Nanobody design against ribosomal protein eS24

The site on small ribosomal subunit protein eS24 from Hadesarchaea archaeon posed a mixed chemical problem. Acidic side chains and arginines lay beside helical surfaces bearing leucine and proline, so a nanobody had to accommodate both signs of charge while covering nonpolar ground. Every structure and binding outcome described here was computed, not measured.

Target sequence: MEIRVVERKENPLVGREEIRFEVLHPGEATPSRQAVRSQLASLLGAEEDLLVILRLRTHQGSSTTLGLAHLYRSPEILSKFAPKHLLQRGVKKEEGEKKEEKKEGGEKGGEG

Starting nanobody: EVQLVESGGGLVQAGGSLRLSCVASGIIYRMGLMAWYRQPPGNERDWVATIVGTYINYADSVKGRFTVSRDNAKNTLYLQMNSLEPEDTATYYCWDQRNEIWGQGTLVTVSS

Predicted complex (target, then binder):
């Protein structure tokens, strides 16, 4: 697989970078979140444990997977903000995906 | 392959205490993020607490009552729950970010 960073945007209010990326995997199944996280961390020159994969989405019949990740500035900031984004990966159900996305507010805003 | 197994759940009266354990069958990275989540009956999975290295953060609803600890030598994450309330009734899950896996959960029922 090959990873391309599409956008890398600082969010100074949280102390994280928000990274949009693509995974090119022609002739291969969608790669695991762990494999993507490790390779993306290497590409960014970042500490793997500070990088969180929030979303990986492959369109039906596509060899390209679209991804969203957060890179946190420190373990302290990671511990404070990352847990809420983990819900999307753990459930693996997509039925209210759009609603879940809005209700969570992603990272900061919708958490309450 | 790493697997997480929670244990220690059960029926307890309000005001009581329980200690949950999450045992991993593999290597847990000391600086990696681990977390506790809970899913009340008929509701979505909610964040409870996160530990990253020495940094620990709690949801407001459990702060002061719950304590997280980790024993890396035993590959075990703990959740000490004191002053339990009926609202704490849920299936409790542990999460390991490095391996991106959930445990299967342990049910806690708090009767009034």
């Amino acid at each position: 697989m090959e990873i391309r960073v599409v956008e890398r945007k600082e969010n100074p209010l949280v102390g994280r970078e928000e990274i949009r990326f693509e995974v090119l995997h022609p002739g291969e199944a969608t790669p695991s979140r762990q494999a993507v996280r490790s390779q993306l961390a290497s590409l960014l020159g970042a500490e793997e444990d500070l990088l969180v994969i929030l979303r990986l989405r492959t369109h039906q019949g596509s060899s390209t997977t679209l991804g969203l990740a957060h890179l946190y500035r420190s373990p302290e900031i990671l511990s404070k903000f990352a847990p809420k984004h983990l819900l999307q990966r753990g459930v693996k159900k997509e039925e209210g995906e759009k609603k879940e996305e809005k209700k969570e507010g992603g990272e900061k805003g919708g958490e309450g | 392959e790493v697997q997480l197994v929670e244990s220690g759940g059960g029926l307890v009266q309000a005001g009581g205490s329980l200690r949950l354990s999450c045992v991993a069958s593999g290597i847990i990275y000391r600086m990696g993020l681990m977390a506790w989540y809970r899913q009340p009956p008929g509701n979505e999975r909610d964040w409870v607490a996160t530990i990253v290295g020495t940094y620990i953060n709690y949801a407001d609803s459990v702060k002061g009552r719950f304590t997280v600890s980790r024993d890396n030598a035993k590959n075990t994450l703990y959740l000490q729950m004191n002053s339990l309330e009926p609202e704490d009734t849920a299936t409790y899950y542990c999460w390991d970010q490095r391996n991106e896996i959930w445990g299967q959960g342990t049910l806690v029922t708090v009767s009034s």

Numbering is sequential along each chain rather than by an antibody scheme. All changes were in the binder, and each candidate was made from, and compared with, the best design so far, called the parent.

Candidate 1. L33I changed a CDR1 leucine that lay against target Leu78 and Leu86, and Y55H a CDR2 tyrosine that covered target Pro75 and Glu76. The candidate ranked far worse. No reliable complex was predicted, so a loss of fit at either position could only be suspected.

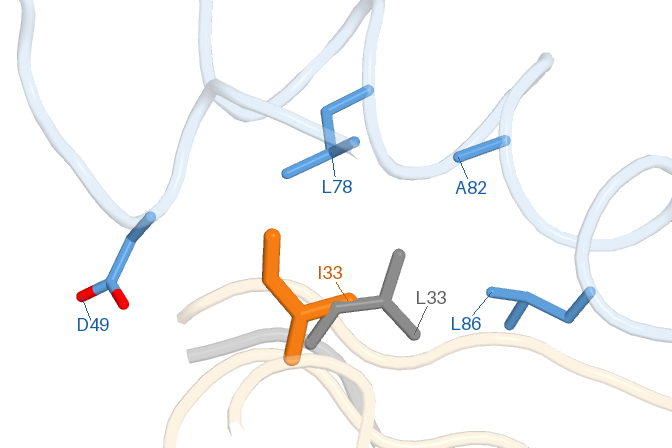
L33I laid onto the parent's pose near target Leu78 and Leu86, with the old side chain gray, the new one orange and target residues blue. Dashes in these pictures mark polar contacts in a single prediction; the text follows the consensus of the predictions, so the two can differ.

Candidate 2. T50Y and N57Q both fell in CDR2, where Thr50 touched target Ser79 and Pro83, and Asn57 hydrogen-bonded to Ser79 and touched Lys80. The ranking was essentially unchanged, and the parent was kept. In a shifted pose, Tyr50 reached target Ala82, Lys84 and Leu87 and bonded to the Pro83 backbone, while Gln57 lacked the Ser79 bond. Gains and losses may have cancelled.

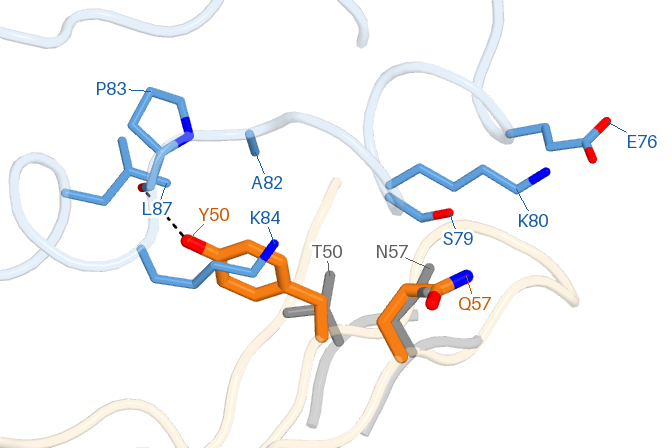
T50Y and N57Q with target Ser79, Lys80, Pro83 and Leu87.

Candidate 3. M31H and L33M altered CDR1, where Met31 grazed target Asp49 and Leu33 met Leu78 and Leu86. The modelled interface deteriorated. His31 remained marginal, Met33 only brushed target Leu87, and binder Gln97 lost its bond to the Asp49 backbone. Lost leucine packing was a plausible cause.

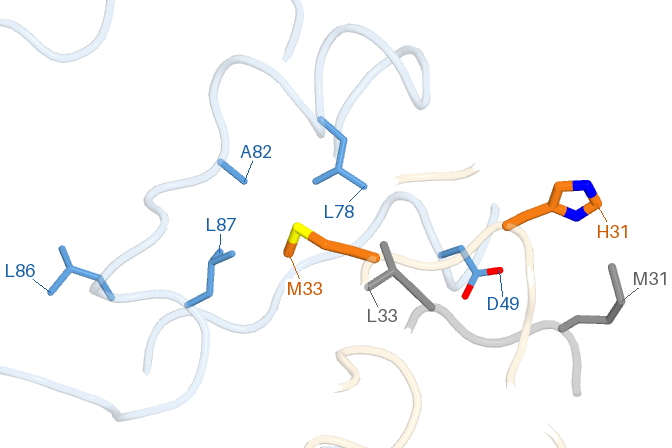
M31H and L33M with target Asp49, Leu78, Leu86 and Leu87.

Candidate 4. Y55I removed the ring over target Pro75 and Glu76. R98N replaced a CDR3 arginine that formed a salt bridge with target Asp49 and bonded through its backbone to the like-charged Arg37. This pair was predicted to bind far worse. With no dependable pose, the cost of losing the ring could not be separated from that of losing the bridge.

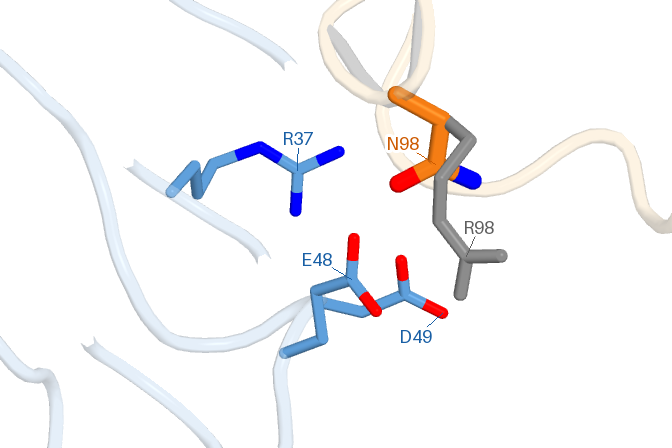
R98N laid onto the parent's pose near target Arg37, Glu48 and Asp49.

Candidate 5. G32Y enlarged a CDR1 glycine that scarcely reached target Asp49, and Y55Q put an amide in place of the ring on Pro75 and Glu76. The candidate underperformed badly in silico and could not be placed with confidence. All three replacements of Tyr55 had ended this way, suggesting that its ring mattered, although none was made alone.

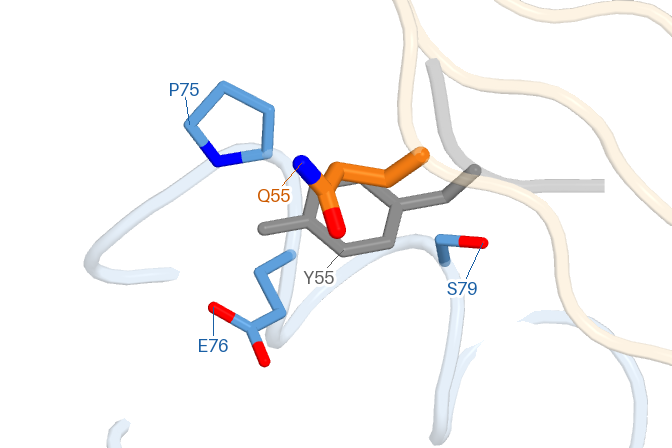
Y55Q with target Pro75, Glu76 and Ser79.

Candidate 6. N57Y replaced the asparagine at target Ser79 and Lys80, and Q97N shortened a CDR3 amide bonded to the target's Asp49 backbone. The candidate ranked better and became the parent. The pose shifted: Tyr57 rested on target Pro75 and Glu76, Asn97 bonded to the backbones of Asp49 and Leu51, and binder Leu33 gained a backbone bond to Asp49. The shorter amide may have matched the target's main chain better, and aromatic rings pack well on proline, but neither change was isolated.

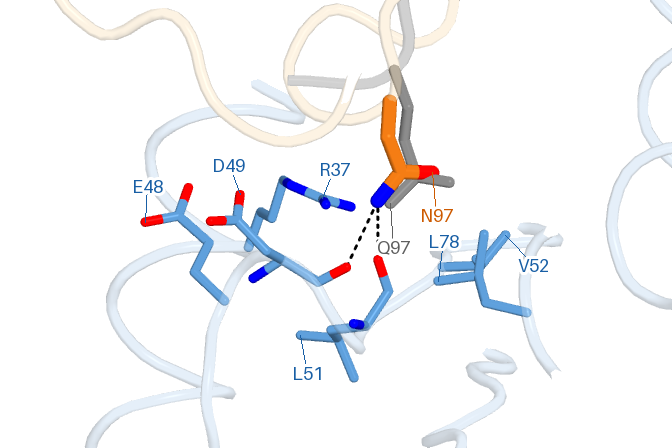
Q97N with target Arg37, Asp49 and Leu51.

Candidate 7. L33I and V52I reshaped two aliphatic residues. Both touched target Asp49 and Pro75, Val52 from CDR2, and Leu33 also reached Leu78. Predicted binding was far worse. No trustworthy pose emerged, perhaps because this patch could not tolerate altered branching or added bulk.

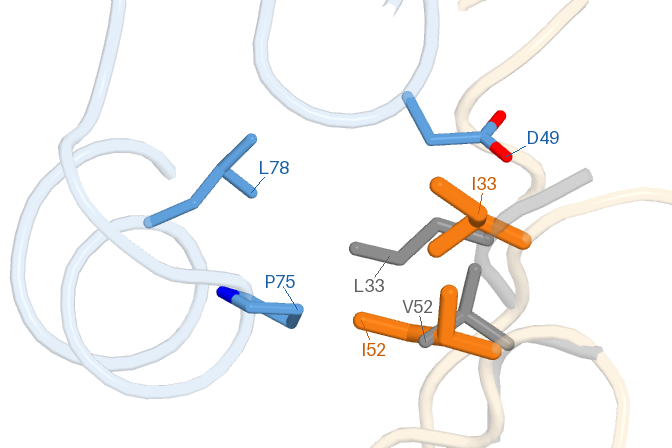
L33I and V52I laid onto the parent's pose near target Asp49, Pro75 and Leu78.

Candidate 8. G53K added a charge at a CDR2 position without lasting target contact, and R98L replaced the arginine that paired with target Asp49 and bonded through its backbone to Gln34. The modelled interface improved, and both changes were carried forward. Lys53 formed a salt bridge with target Glu47, and Leu98 lay against Arg37 and Glu48. As the pose moved, binder Arg30 paired with Asp49 and binder Trp95 met Leu78. Positive charge was probably better placed beside Glu47 than near the target's Arg37.

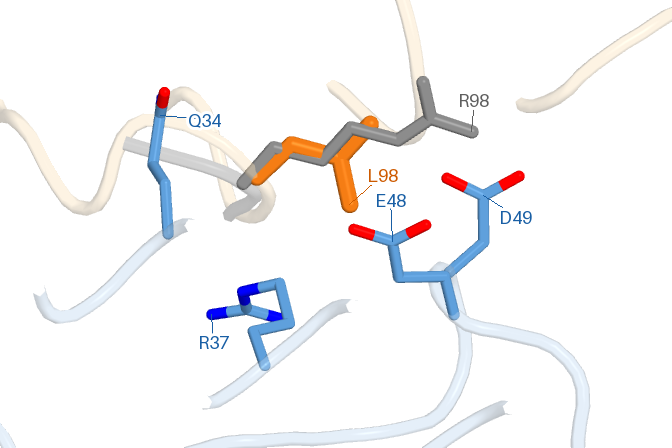
R98L with target Gln34, Arg37, Glu48 and Asp49.

Candidate 9. R30E reversed the CDR1 charge paired with target Asp49, and L98S shrank the leucine lying on Arg37 and Glu48. The result ranked far worse. Glu30 made no steady contact, and Ser98 made backbone bonds to target Gln34 and Arg37 in place of packing. Repulsion from the acidic patch and lost nonpolar contact could both have contributed.

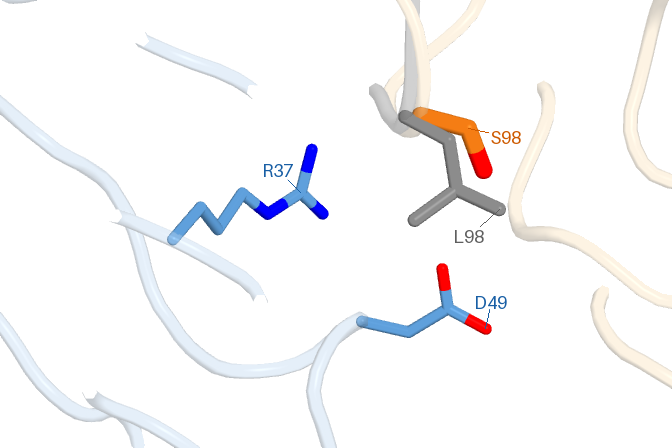
L98S near target Arg37 and Asp49, with the parent laid onto the new pose.

Candidate 10. G32S gave a side chain to the glycine skimming target Asp49, and K53G removed the lysine paired with Glu47. The candidate was predicted to bind far worse, and its placement was uncertain. Earlier parents had managed with Gly53, so crowding at position 32 may have added to the loss of the salt bridge.

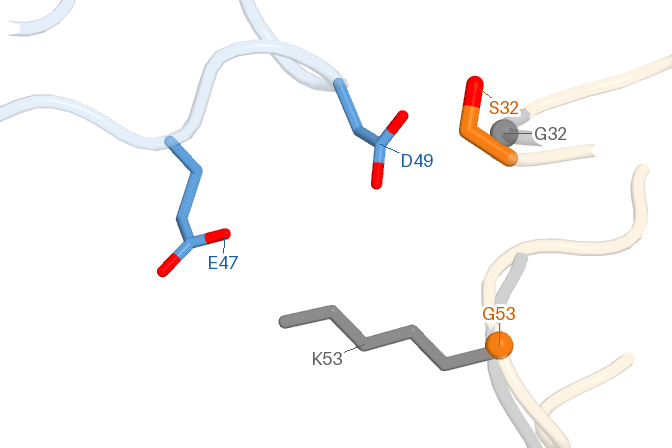
G32S and K53G laid onto the parent's pose near target Glu47 and Asp49.

Candidate 11. L33N put a polar group in place of the leucine on target Asp49, Pro75 and Leu78, and I101W enlarged a CDR3 residue with no stable contact. In silico, the pair greatly underperformed. No convincing complex was obtained. An amide would be expected to suit proline and leucine poorly, though the tryptophan may also have interfered.

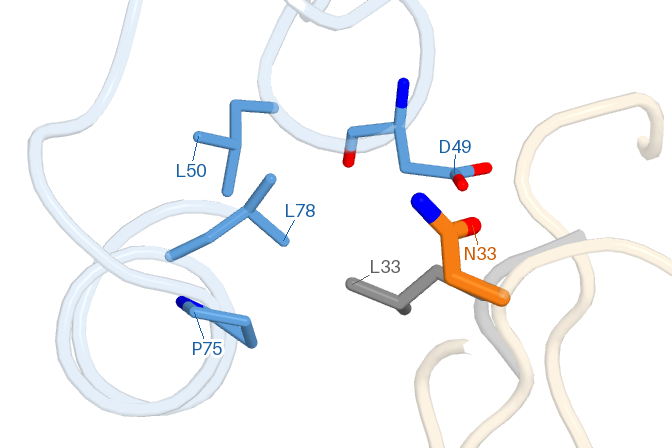
L33N laid onto the parent's pose near target Asp49, Pro75 and Leu78.

Candidate 12. Y29G removed a CDR1 ring that touched target Gln34 and hydrogen-bonded to Glu48, while L98S replaced the leucine on Arg37 and Glu48. The modelled interface deteriorated sharply. Gly29 had no regular partner, and Ser98 offered only a backbone bond to target Arg37. A new bond from binder Glu100 to the target's Ile53 backbone apparently could not offset the losses around Glu48.

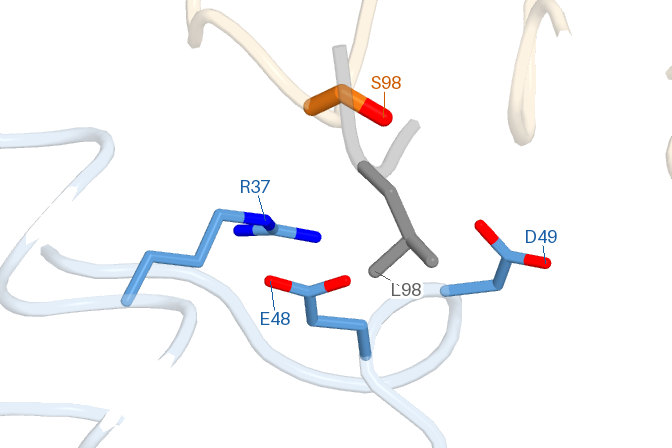
L98S with target Arg37, Glu48 and Asp49.

Candidate 13. Y57L replaced the ring on target Pro75 and Glu76, and N97S shortened the residue bonded to Arg37 and the Asp49 and Leu51 backbones. The candidate ranked far worse. Leu57 kept the same neighbours, but Ser97 lost those hydrogen bonds, and binder Leu33 lost its hold on Asp49. This pointed to position 97 without proving it responsible.

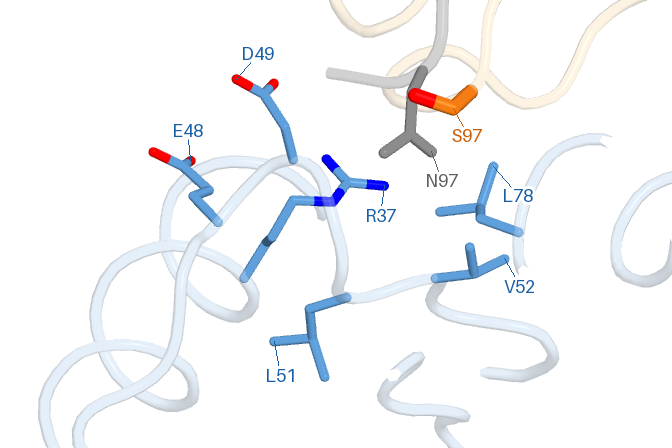
N97S with target Arg37, Asp49 and Leu51.

Candidate 14. K53N removed the charge facing target Glu47, and L98R restored arginine where leucine met Arg37 and Glu48. Binding was predicted to be worse. Asn53 fell out of contact. Arg98 kept the packing and paired with target Asp49, but binder Arg30 lost that partner. The arginine seemed merely to take over an existing bridge while the one to Glu47 disappeared.

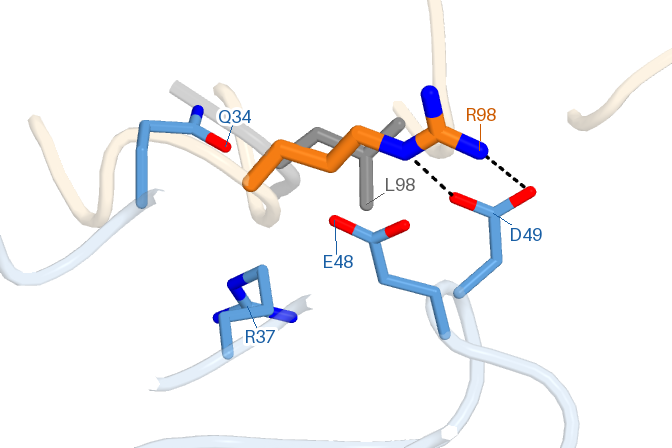
L98R with target Gln34, Arg37, Glu48 and Asp49.

Candidate 15. N97D made an acid of the amide bonded to the target's Asp49 and Leu51 backbones, and I101W added bulk where there was no steady contact. The candidate ranked far worse, with no credible pose. Aspartate lacks the amide's hydrogen-bond donor and would bring negative charge near Asp49, a likely penalty, although the tryptophan was again a confounder.

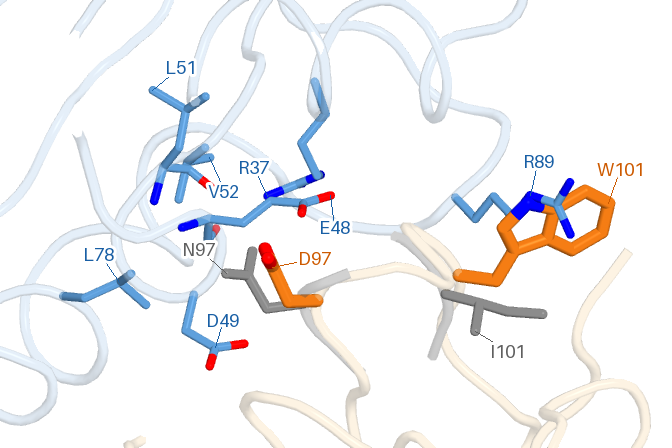
N97D and I101W laid onto the parent's pose near target Asp49, Leu51 and Arg89.

Candidate 16. K53R exchanged the cation paired with target Glu47, and I101F put a ring on the noncontacting CDR3 position. The pair underperformed by a wide margin in silico. Arg53 only grazed target Glu47 and Asp49, Phe101 reached Arg89, and binder Trp47 left Glu76 and Lys80. The ring may have drawn the binder out of position, or arginine may have fitted less well than lysine.

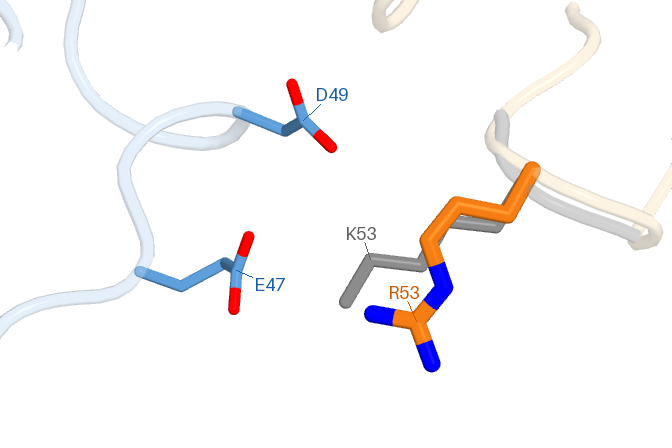
K53R near target Glu47 and Asp49, with the parent laid onto the new pose.

Candidate 17. I28G in CDR1 and T54G in CDR2 removed side chains that had no consistent target contact. The candidate outperformed the parent in silico and replaced it. Neither glycine engaged the target, but the pose shifted: binder Arg30 and Leu98 gained hydrogen bonds to target Gln34, and Arg30 lost its bridge to Asp49. The contacts did not clearly explain the gain, though freer loops were a possibility.

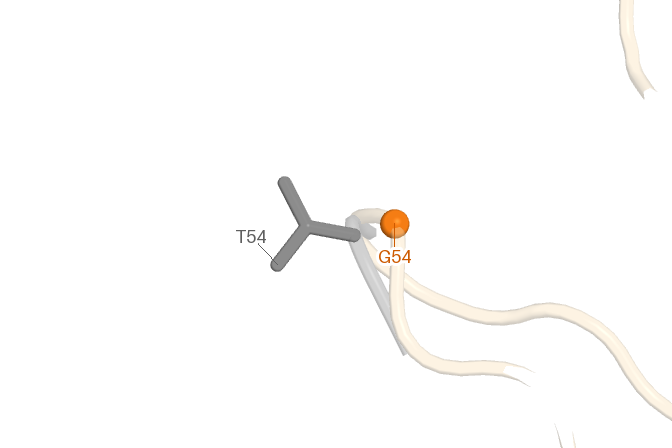
T54G, with no target residue near enough to be drawn.

Candidate 17 was the best overall and ranked far better than the start, with a confidently predicted interface. It carried I28G, G53K, T54G, N57Y, Q97N and R98L.

Final nanobody: EVQLVESGGGLVQAGGSLRLSCVASGIGYRMGLMAWYRQPPGNERDWVATIVKGYIYYADSVKGRFTVSRDNAKNTLYLQMNSLEPEDTATYYCWDNLNEIWGQGTLVTVSS

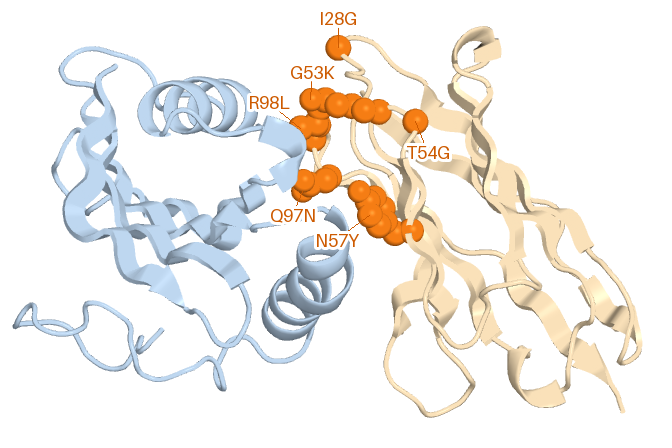
The final complex, with the target pale blue, the binder pale orange and side chains that differ from the start as orange spheres.

At the target's charged patch, the predictions favored binder Lys53 opposite Glu47, Arg30 opposite Glu48, and Glu100 opposite Arg33 and Arg37. They also favored a short neutral amide at binder position 97, bonded to the target's Asp49 and Leu51 backbones, and leucine at 98 against Glu48.

Along the target's helical surface from Pro75 to Leu87, the preferred design used aliphatic Leu33 and Val52 and aromatic Tyr57 and Trp95, supported by framework Tyr37, Arg45, Trp47 and Trp102. The predictions disfavored replacing binder Leu33, Tyr29 or Tyr55, enlarging Gly32, or placing acids at 30 or 97, serine at 97 or 98, or aromatic rings at 101. Because changes always came in pairs, each single-position preference remained an inference.